# Fitting a helical minibinder to epoxide hydrolase EphG

On the surface of EphG, an epoxide hydrolase from Actinomycetes, a largely hydrophobic helix lies beside phenylalanine-rich strands, bordered by loops carrying polar groups. A 64-residue minibinder covered this patch with its first and third helices.

Target sequence: MTASTRTEPATVVVEFLNALARYDVDAALDLVTEDLAYTNVSLPTIHGRERLRKLAVPVLRPGRMGFGVHNHHVAADGDVVLTDRTDELRFGRFAARFWVYGRFVVRDGRIAVWRDSFDWADITVGVVRGLLGIALPSLNRKMP

Starting binder: SLEDLLEIIRLTLELGAALKNGASPEEIRRLAQKLKDELSKSDVPEIRAVAFWFADLGEAHANQ

The predicted pose of the binder on its target:
Amino acid sequence: MTASTRTEPATVVVEFLNALARYDVDAALDLVTEDLAYTNVSLPTIHGRERLRKLAVPVLRPGRMGFGVHNHHVAADGDVVLTDRTDELRFGRFAARFWVYGRFVVRDGRIAVWRDSFDWADITVGVVRGLLGIALPSLNRKMP
Amino acid sequence: SLEDLLEIIRLTLELGAALKNGASPEEIRRLAQKLKDELSKSDVPEIRAVAFWFADLGEAHANQ
């Protein structure tokens, strides 16, 4: 149980993303509500912490997929946190890097809404450059 | 092989365009499966690993 009354919403969000970047799915999901609504825009919302755990545990592992994040800006308006990020999904020499704006709602020290917004064209370019970057790293985007 | 990489890139572009243009969930799943299958055939370990990233896509949307 967390002592949620004094934890700033932005701190919760940054720690959540950092936990994912450390492969610590359990620590990350301790920072979300049981009824979490996780949305990548244009795709259906994934409802529930346990459903997200089922997706993440088999995949977010050093032998499968790594996550990186650079927060260019993090801003809070009460319980709403907005992030301007470059995200990275990687394995070995492959790294797909793309730009994401995130919207989070924090309730009682835990994330209840996580909605990432991005341009599918940008993600597509990031993946293609990541594939080319396996052979020649200079063709890839850089992580900030 | 180069031919395999070019096909992976082609499928990536097709899926990206479908997502950008708001294609149906069924069409997105179909294209994602084609891409997963092509990734799984690659001689490059990093590319085969990306195929596993799609392992839970169907499960994520099945209960929605």

All structures and outcomes here came from comparing computed models, and none was measured. Each variant was built on and judged against the best design so far, called the template.

## The third helix and its surroundings

The binder with isoleucine 47 changed to threonine was a weaker predicted hit than the template. Ile47 had rested against the target's Leu131 and Ile134, which the smaller, more polar threonine only grazed. In this background, the lost hydrophobic contact apparently went uncompensated.

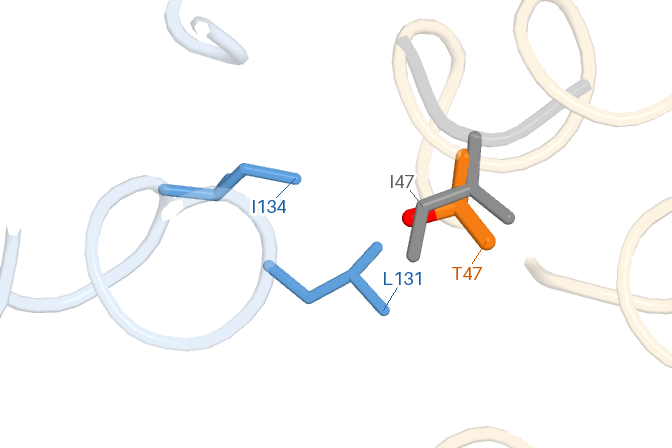
Isoleucine 47 to threonine, with the old side chain gray, the new one orange, and target residues Leu131 and Ile134 blue. In every panel, a dashed line is a polar contact in that particular model; the text follows the consensus of the predictions, so the two can differ.

Calculations indicated that aspartate 56 to tyrosine strongly disfavored complex formation. The ring kept contact with target Leu55 and reached Val59, but binder Phe52 and Trp53 lost their hold on target Arg64. Accommodating the bulk may have disturbed these neighbors.

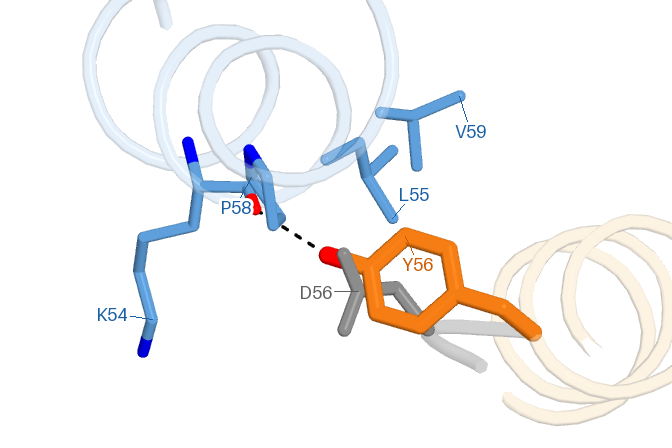
Aspartate 56 to tyrosine, beside target Lys54, Leu55, Pro58 and Val59.

A variant combining glycine 16 to asparagine, leucine 19 to methionine, glutamate 59 to tyrosine and glutamine 64 to aspartate was set against the template, and its predicted binding was far inferior. Leu19 had leaned on target Trp120, and Gln64 had hydrogen-bonded to the backbone of target Thr45. The variant could not be placed reliably, and no single swap could be blamed.

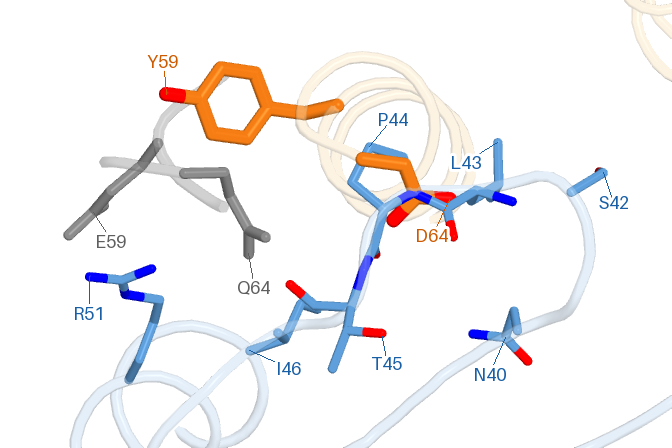
Glutamine 64 to aspartate and glutamate 59 to tyrosine, overlaid on the earlier pose near target Ser42, Pro44, Thr45 and Arg51.

Isoleucine 47 was next changed to tyrosine, and the predicted outcome was an improvement. Tyrosine retained the packing against target Leu131 and Ile134 and added a hydrogen bond to the Leu131 backbone, plausibly a benefit of a hydroxyl-tipped ring. Elsewhere, binder Leu57 met target Trp120, although binder Trp53 lost its bond to the backbone of target Arg64. This became the template.

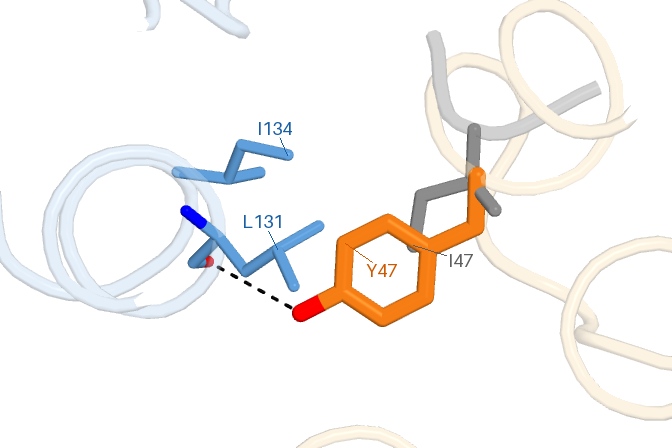
Isoleucine 47 to tyrosine, beside target Leu131 and Ile134.

## Between the target's strands and helix

As for valine 50 to glycine, the binder was predicted to hold far more loosely. Valine had sat against target Phe94, and without it no dependable pose emerged. Glycine removes the side chain and makes helices more flexible, either of which might have mattered in this sequence.

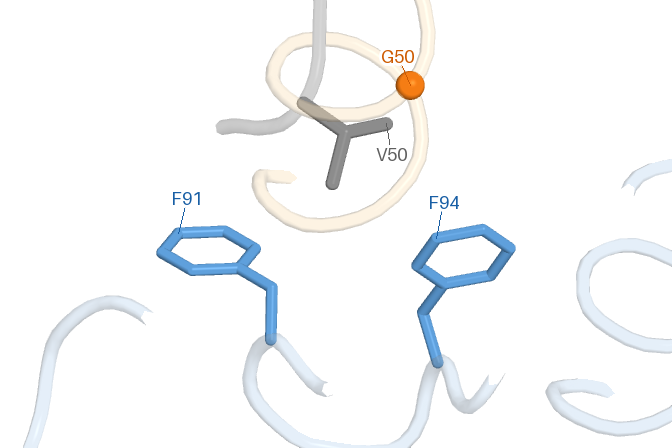
Valine 50 to glycine, beside target Phe91 and Phe94.

For modelled binding, phenylalanine 54 to isoleucine was roughly neutral, and the template stayed. Phenylalanine had only brushed target Val127, and isoleucine made no lasting contact, so there was probably little to lose.

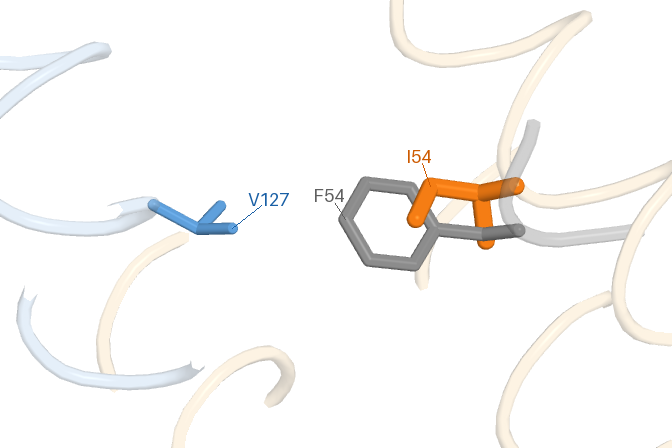
Phenylalanine 54 to isoleucine, beside target Val127.

With phenylalanine 54 changed to tyrosine, the binder was a far stronger predicted hit. The added hydroxyl hydrogen-bonded to target Thr124, while the ring settled against Thr124 and Val127. A polar anchor seemed to turn a marginal aromatic residue into a well-seated one. Tyr54 joined Tyr47 in the template.

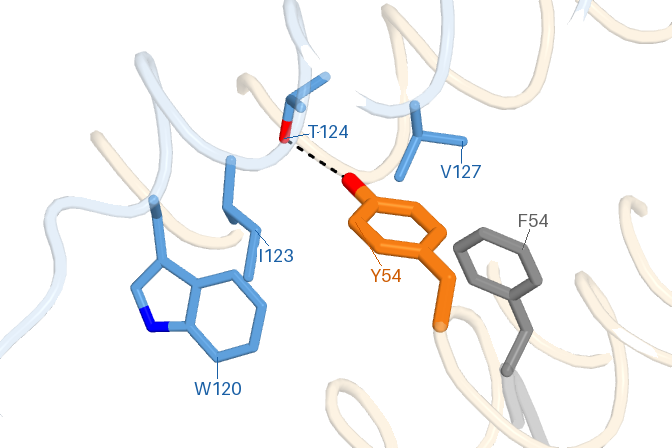
Phenylalanine 54 to tyrosine, with the old binder overlaid on the new pose near target Trp120, Ile123, Thr124 and Val127.

Together, glycine 16 to leucine, tyrosine 47 to lysine, tyrosine 54 to leucine and glycine 58 to tyrosine were calculated to strongly disfavor the complex. No trustworthy pose remained. The set removed both tyrosines from the target helix and put bulk where glycines had skimmed target Trp120, so lost contacts and crowding were both plausible causes.

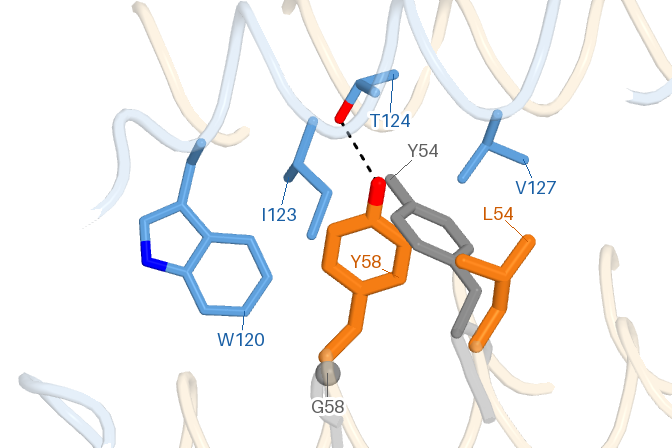
Tyrosine 54 to leucine and glycine 58 to tyrosine, beside target Trp120, Ile123, Thr124 and Val127.

Valine 50 to glycine was tried again, now against the Tyr54 template, and its computed binding was far inferior. The model again failed to settle on a placement, suggesting that Tyr54 alone could not make up for losing the valine beside target Phe94.

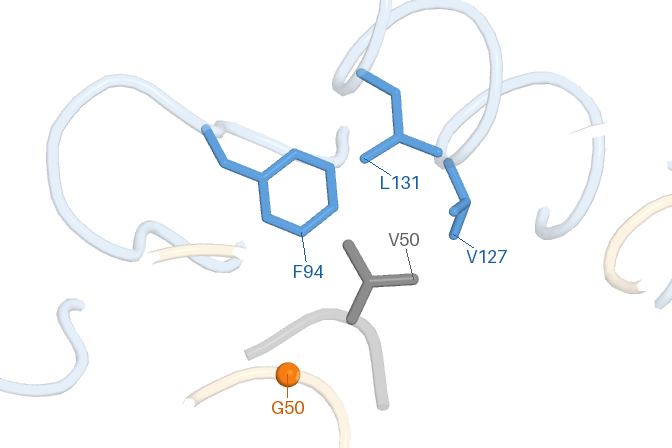
Valine 50 to glycine, beside target Phe94, Val127 and Leu131.

## The binder's tail and the target loop

Glutamine 64 was changed to asparagine, with essentially no change in predicted binding. Both amides hydrogen-bonded to the backbone of target Ser42 and lay against Leu43 and Pro44, so the shorter residue apparently did the same job. The template kept glutamine.

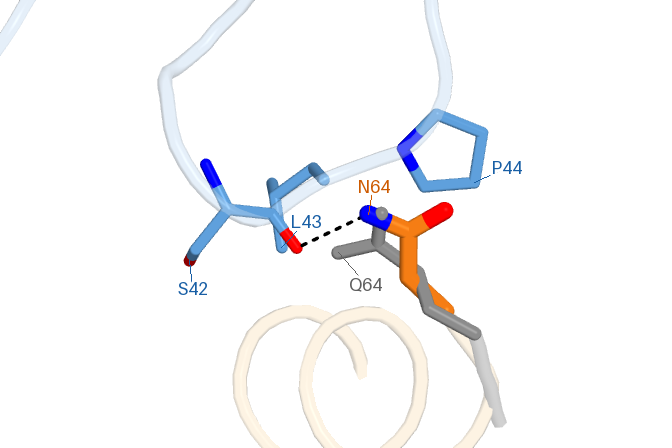
Glutamine 64 to asparagine, beside target Ser42, Leu43 and Pro44.

In the case of alanine 60 to glycine, much looser binding was predicted. Alanine had made only glancing contact with target Leu43 and Pro44, and glycine made none consistently. The binder shifted, and its Trp53 lost target Ala96 and Phe98. The local contacts hardly explained so large an effect, though a less stable helix might.

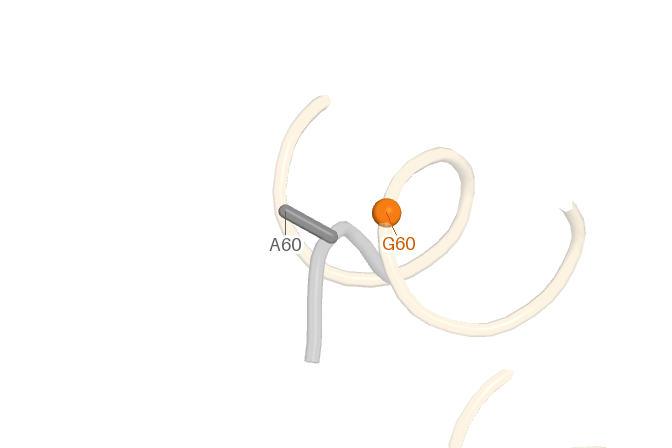
Alanine 60 to glycine, with the old binder overlaid on the new pose.

## Across both binding helices

For predicted binding, combining leucine 19 to phenylalanine, lysine 20 to serine, tryptophan 53 to methionine and alanine 60 to leucine was highly detrimental. Trp53 had nestled among target Met65, Leu89, Ala96, Phe98, Ile123 and Val127, whereas methionine scarcely reached Met65. Serine gave up the lysine's salt bridge to target Asp119. Either loss could have outweighed Phe19's contact with target Trp120 and Leu60's with target Leu43.

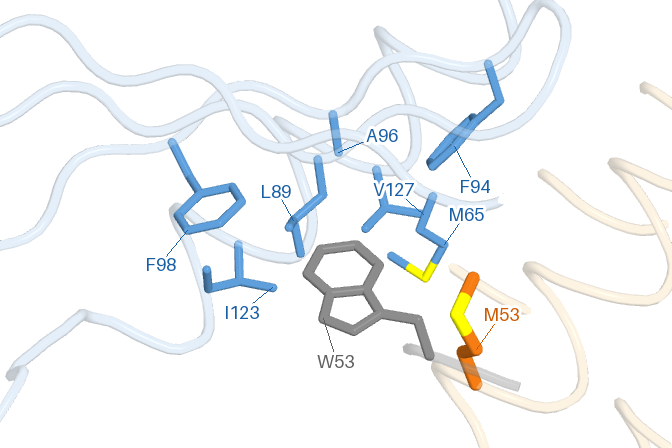
Tryptophan 53 to methionine, among target residues including Met65, Leu89, Ala96 and Phe98.

The binder carrying only glycine 16 to leucine was a far weaker predicted hit, with no reliable pose. Glycine had lain close to target Trp120 and Thr124, probably leaving little room for a side chain. That would also fit the earlier combinations containing Asn16 or Leu16.

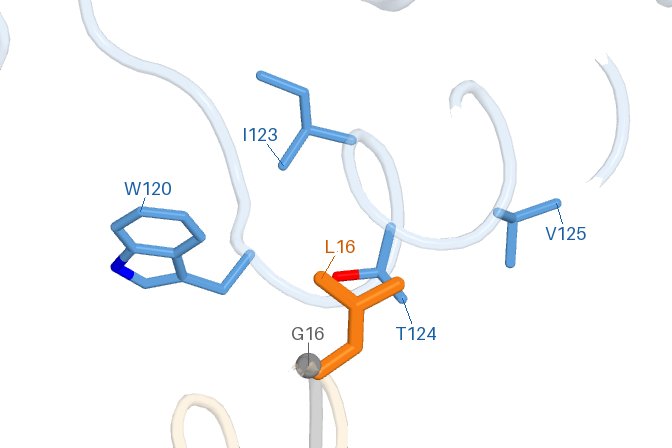
Glycine 16 to leucine, overlaid on the earlier pose near target Trp120, Ile123, Thr124 and Val125.

Calculations indicated that tyrosine 54 to arginine heavily disfavored the complex, leaving its geometry uncertain. A flexible, charged side chain was presumably a poor substitute for a ring that bonded to target Thr124 and covered the nonpolar Val127.

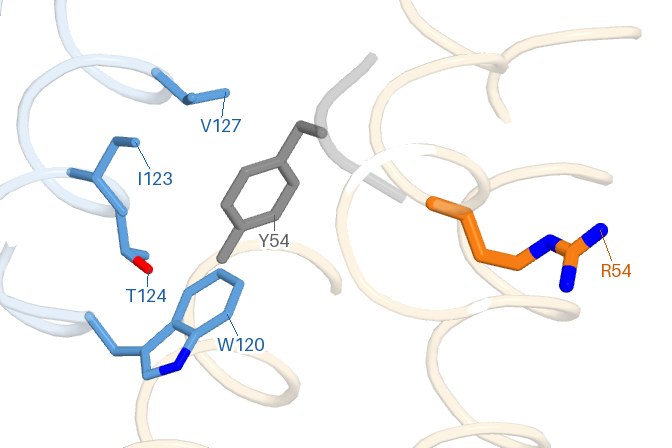
Tyrosine 54 to arginine, overlaid on the earlier pose near target Trp120, Ile123, Thr124 and Val127.

Set against the template, a variant with leucine 13 to serine, alanine 49 to leucine, tyrosine 54 to valine and histidine 61 to phenylalanine had far inferior modelled binding. Leu49 still met target Phe91, but Ser13 lacked the leucine's contact with target Val128. Gone too were the hydrogen bonds from Tyr54 to target Thr124 and from His61 to target Ser42. Their separate costs could not be untangled.

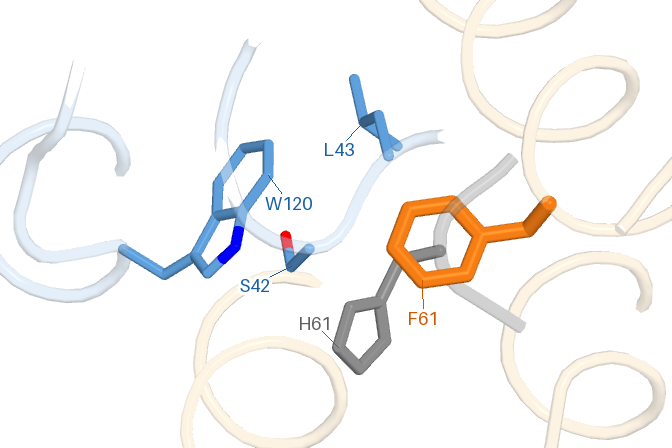
Histidine 61 to phenylalanine, beside target Ser42, Leu43 and Trp120.

The binder then received tyrosine 47 to threonine, valine 50 to glycine, glutamate 59 to isoleucine and glutamine 64 to asparagine, and the predicted outcome was an improvement. Thr47 held target Leu131 but not Ile134, and Gly50 only skirted target Phe91 and Phe94. Position 59 had no stable partner before or after, while Asn64 preserved the bond to the backbone of target Ser42.

These contacts did not explain the gain. As single swaps, Thr47 had ranked below isoleucine, Gly50 far below valine, and Asn64 about level with glutamine. Ile59 was never tried alone, so the credit belonged to the combination, which became the template.

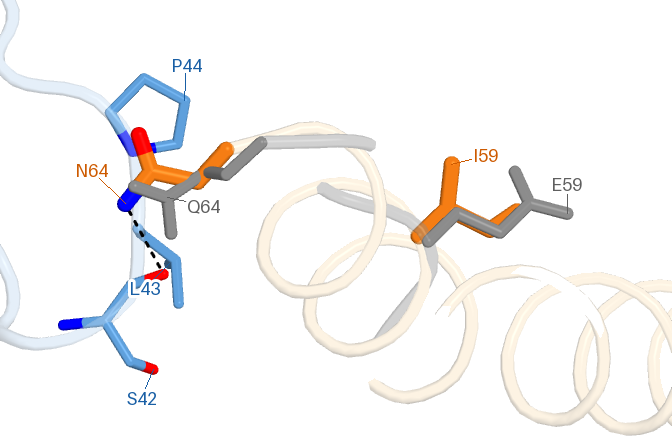
Glutamine 64 to asparagine and glutamate 59 to isoleucine, with target Ser42, Leu43 and Pro44.

As for threonine 12 to asparagine, the binder was expected to attach far more loosely. Threonine had rested on target Val128, and the variant found no convincing pose. Threonine's methyl group may have suited that nonpolar spot better than an amide, and it stayed in the template.

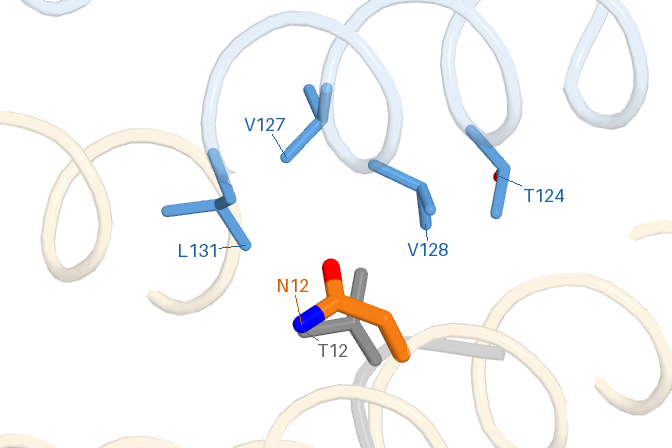
Threonine 12 to asparagine, overlaid on the earlier pose near target Thr124, Val127, Val128 and Leu131.

## The whole interface

The best design carried Thr47, Gly50, Tyr54, Ile59 and Asn64. Its predicted binding ranked far above that of the start, and its interface was modelled with confidence.

Final binder: SLEDLLEIIRLTLELGAALKNGASPEEIRRLAQKLKDELSKSDVPETRAGAFWYADLGIAHANN

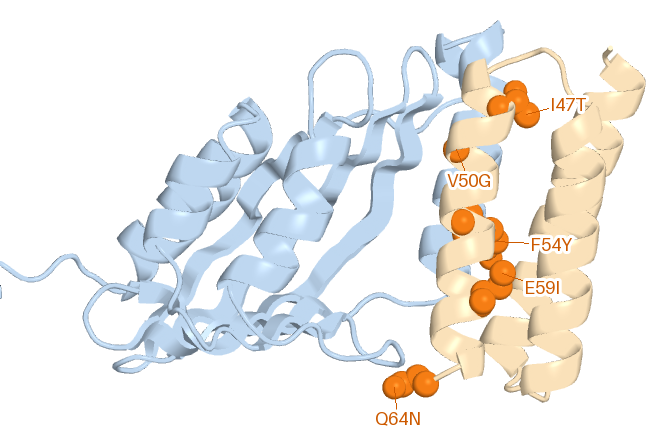
The final complex, with the target pale blue, the binder pale orange and side chains that differ from the start as orange spheres.

The predictions favored a hydrophobic face with well-placed polar anchors. The clearest preference was tyrosine at binder position 54, offering a hydroxyl to target Thr124 and a ring to Val127. The best model also set binder Trp53 against the target's strands, binder Ile9, Thr12 and Leu13 around target Val128, and binder Leu19 and Leu57 on target Trp120. At the edges, binder Lys20 and Glu46 paired with target Asp119 and Arg93, while binder His61 and an amide residue at 64 bonded to target Ser42. Most of these contacts were not tested individually.

The predictions argued against bulk at binder position 16, asparagine at 12, arginine at 54, tyrosine at 56 and glycine at 60. Positions 47 and 50 depended on context: single swaps favored tyrosine and valine, and threonine and glycine came out ahead only as part of a combination.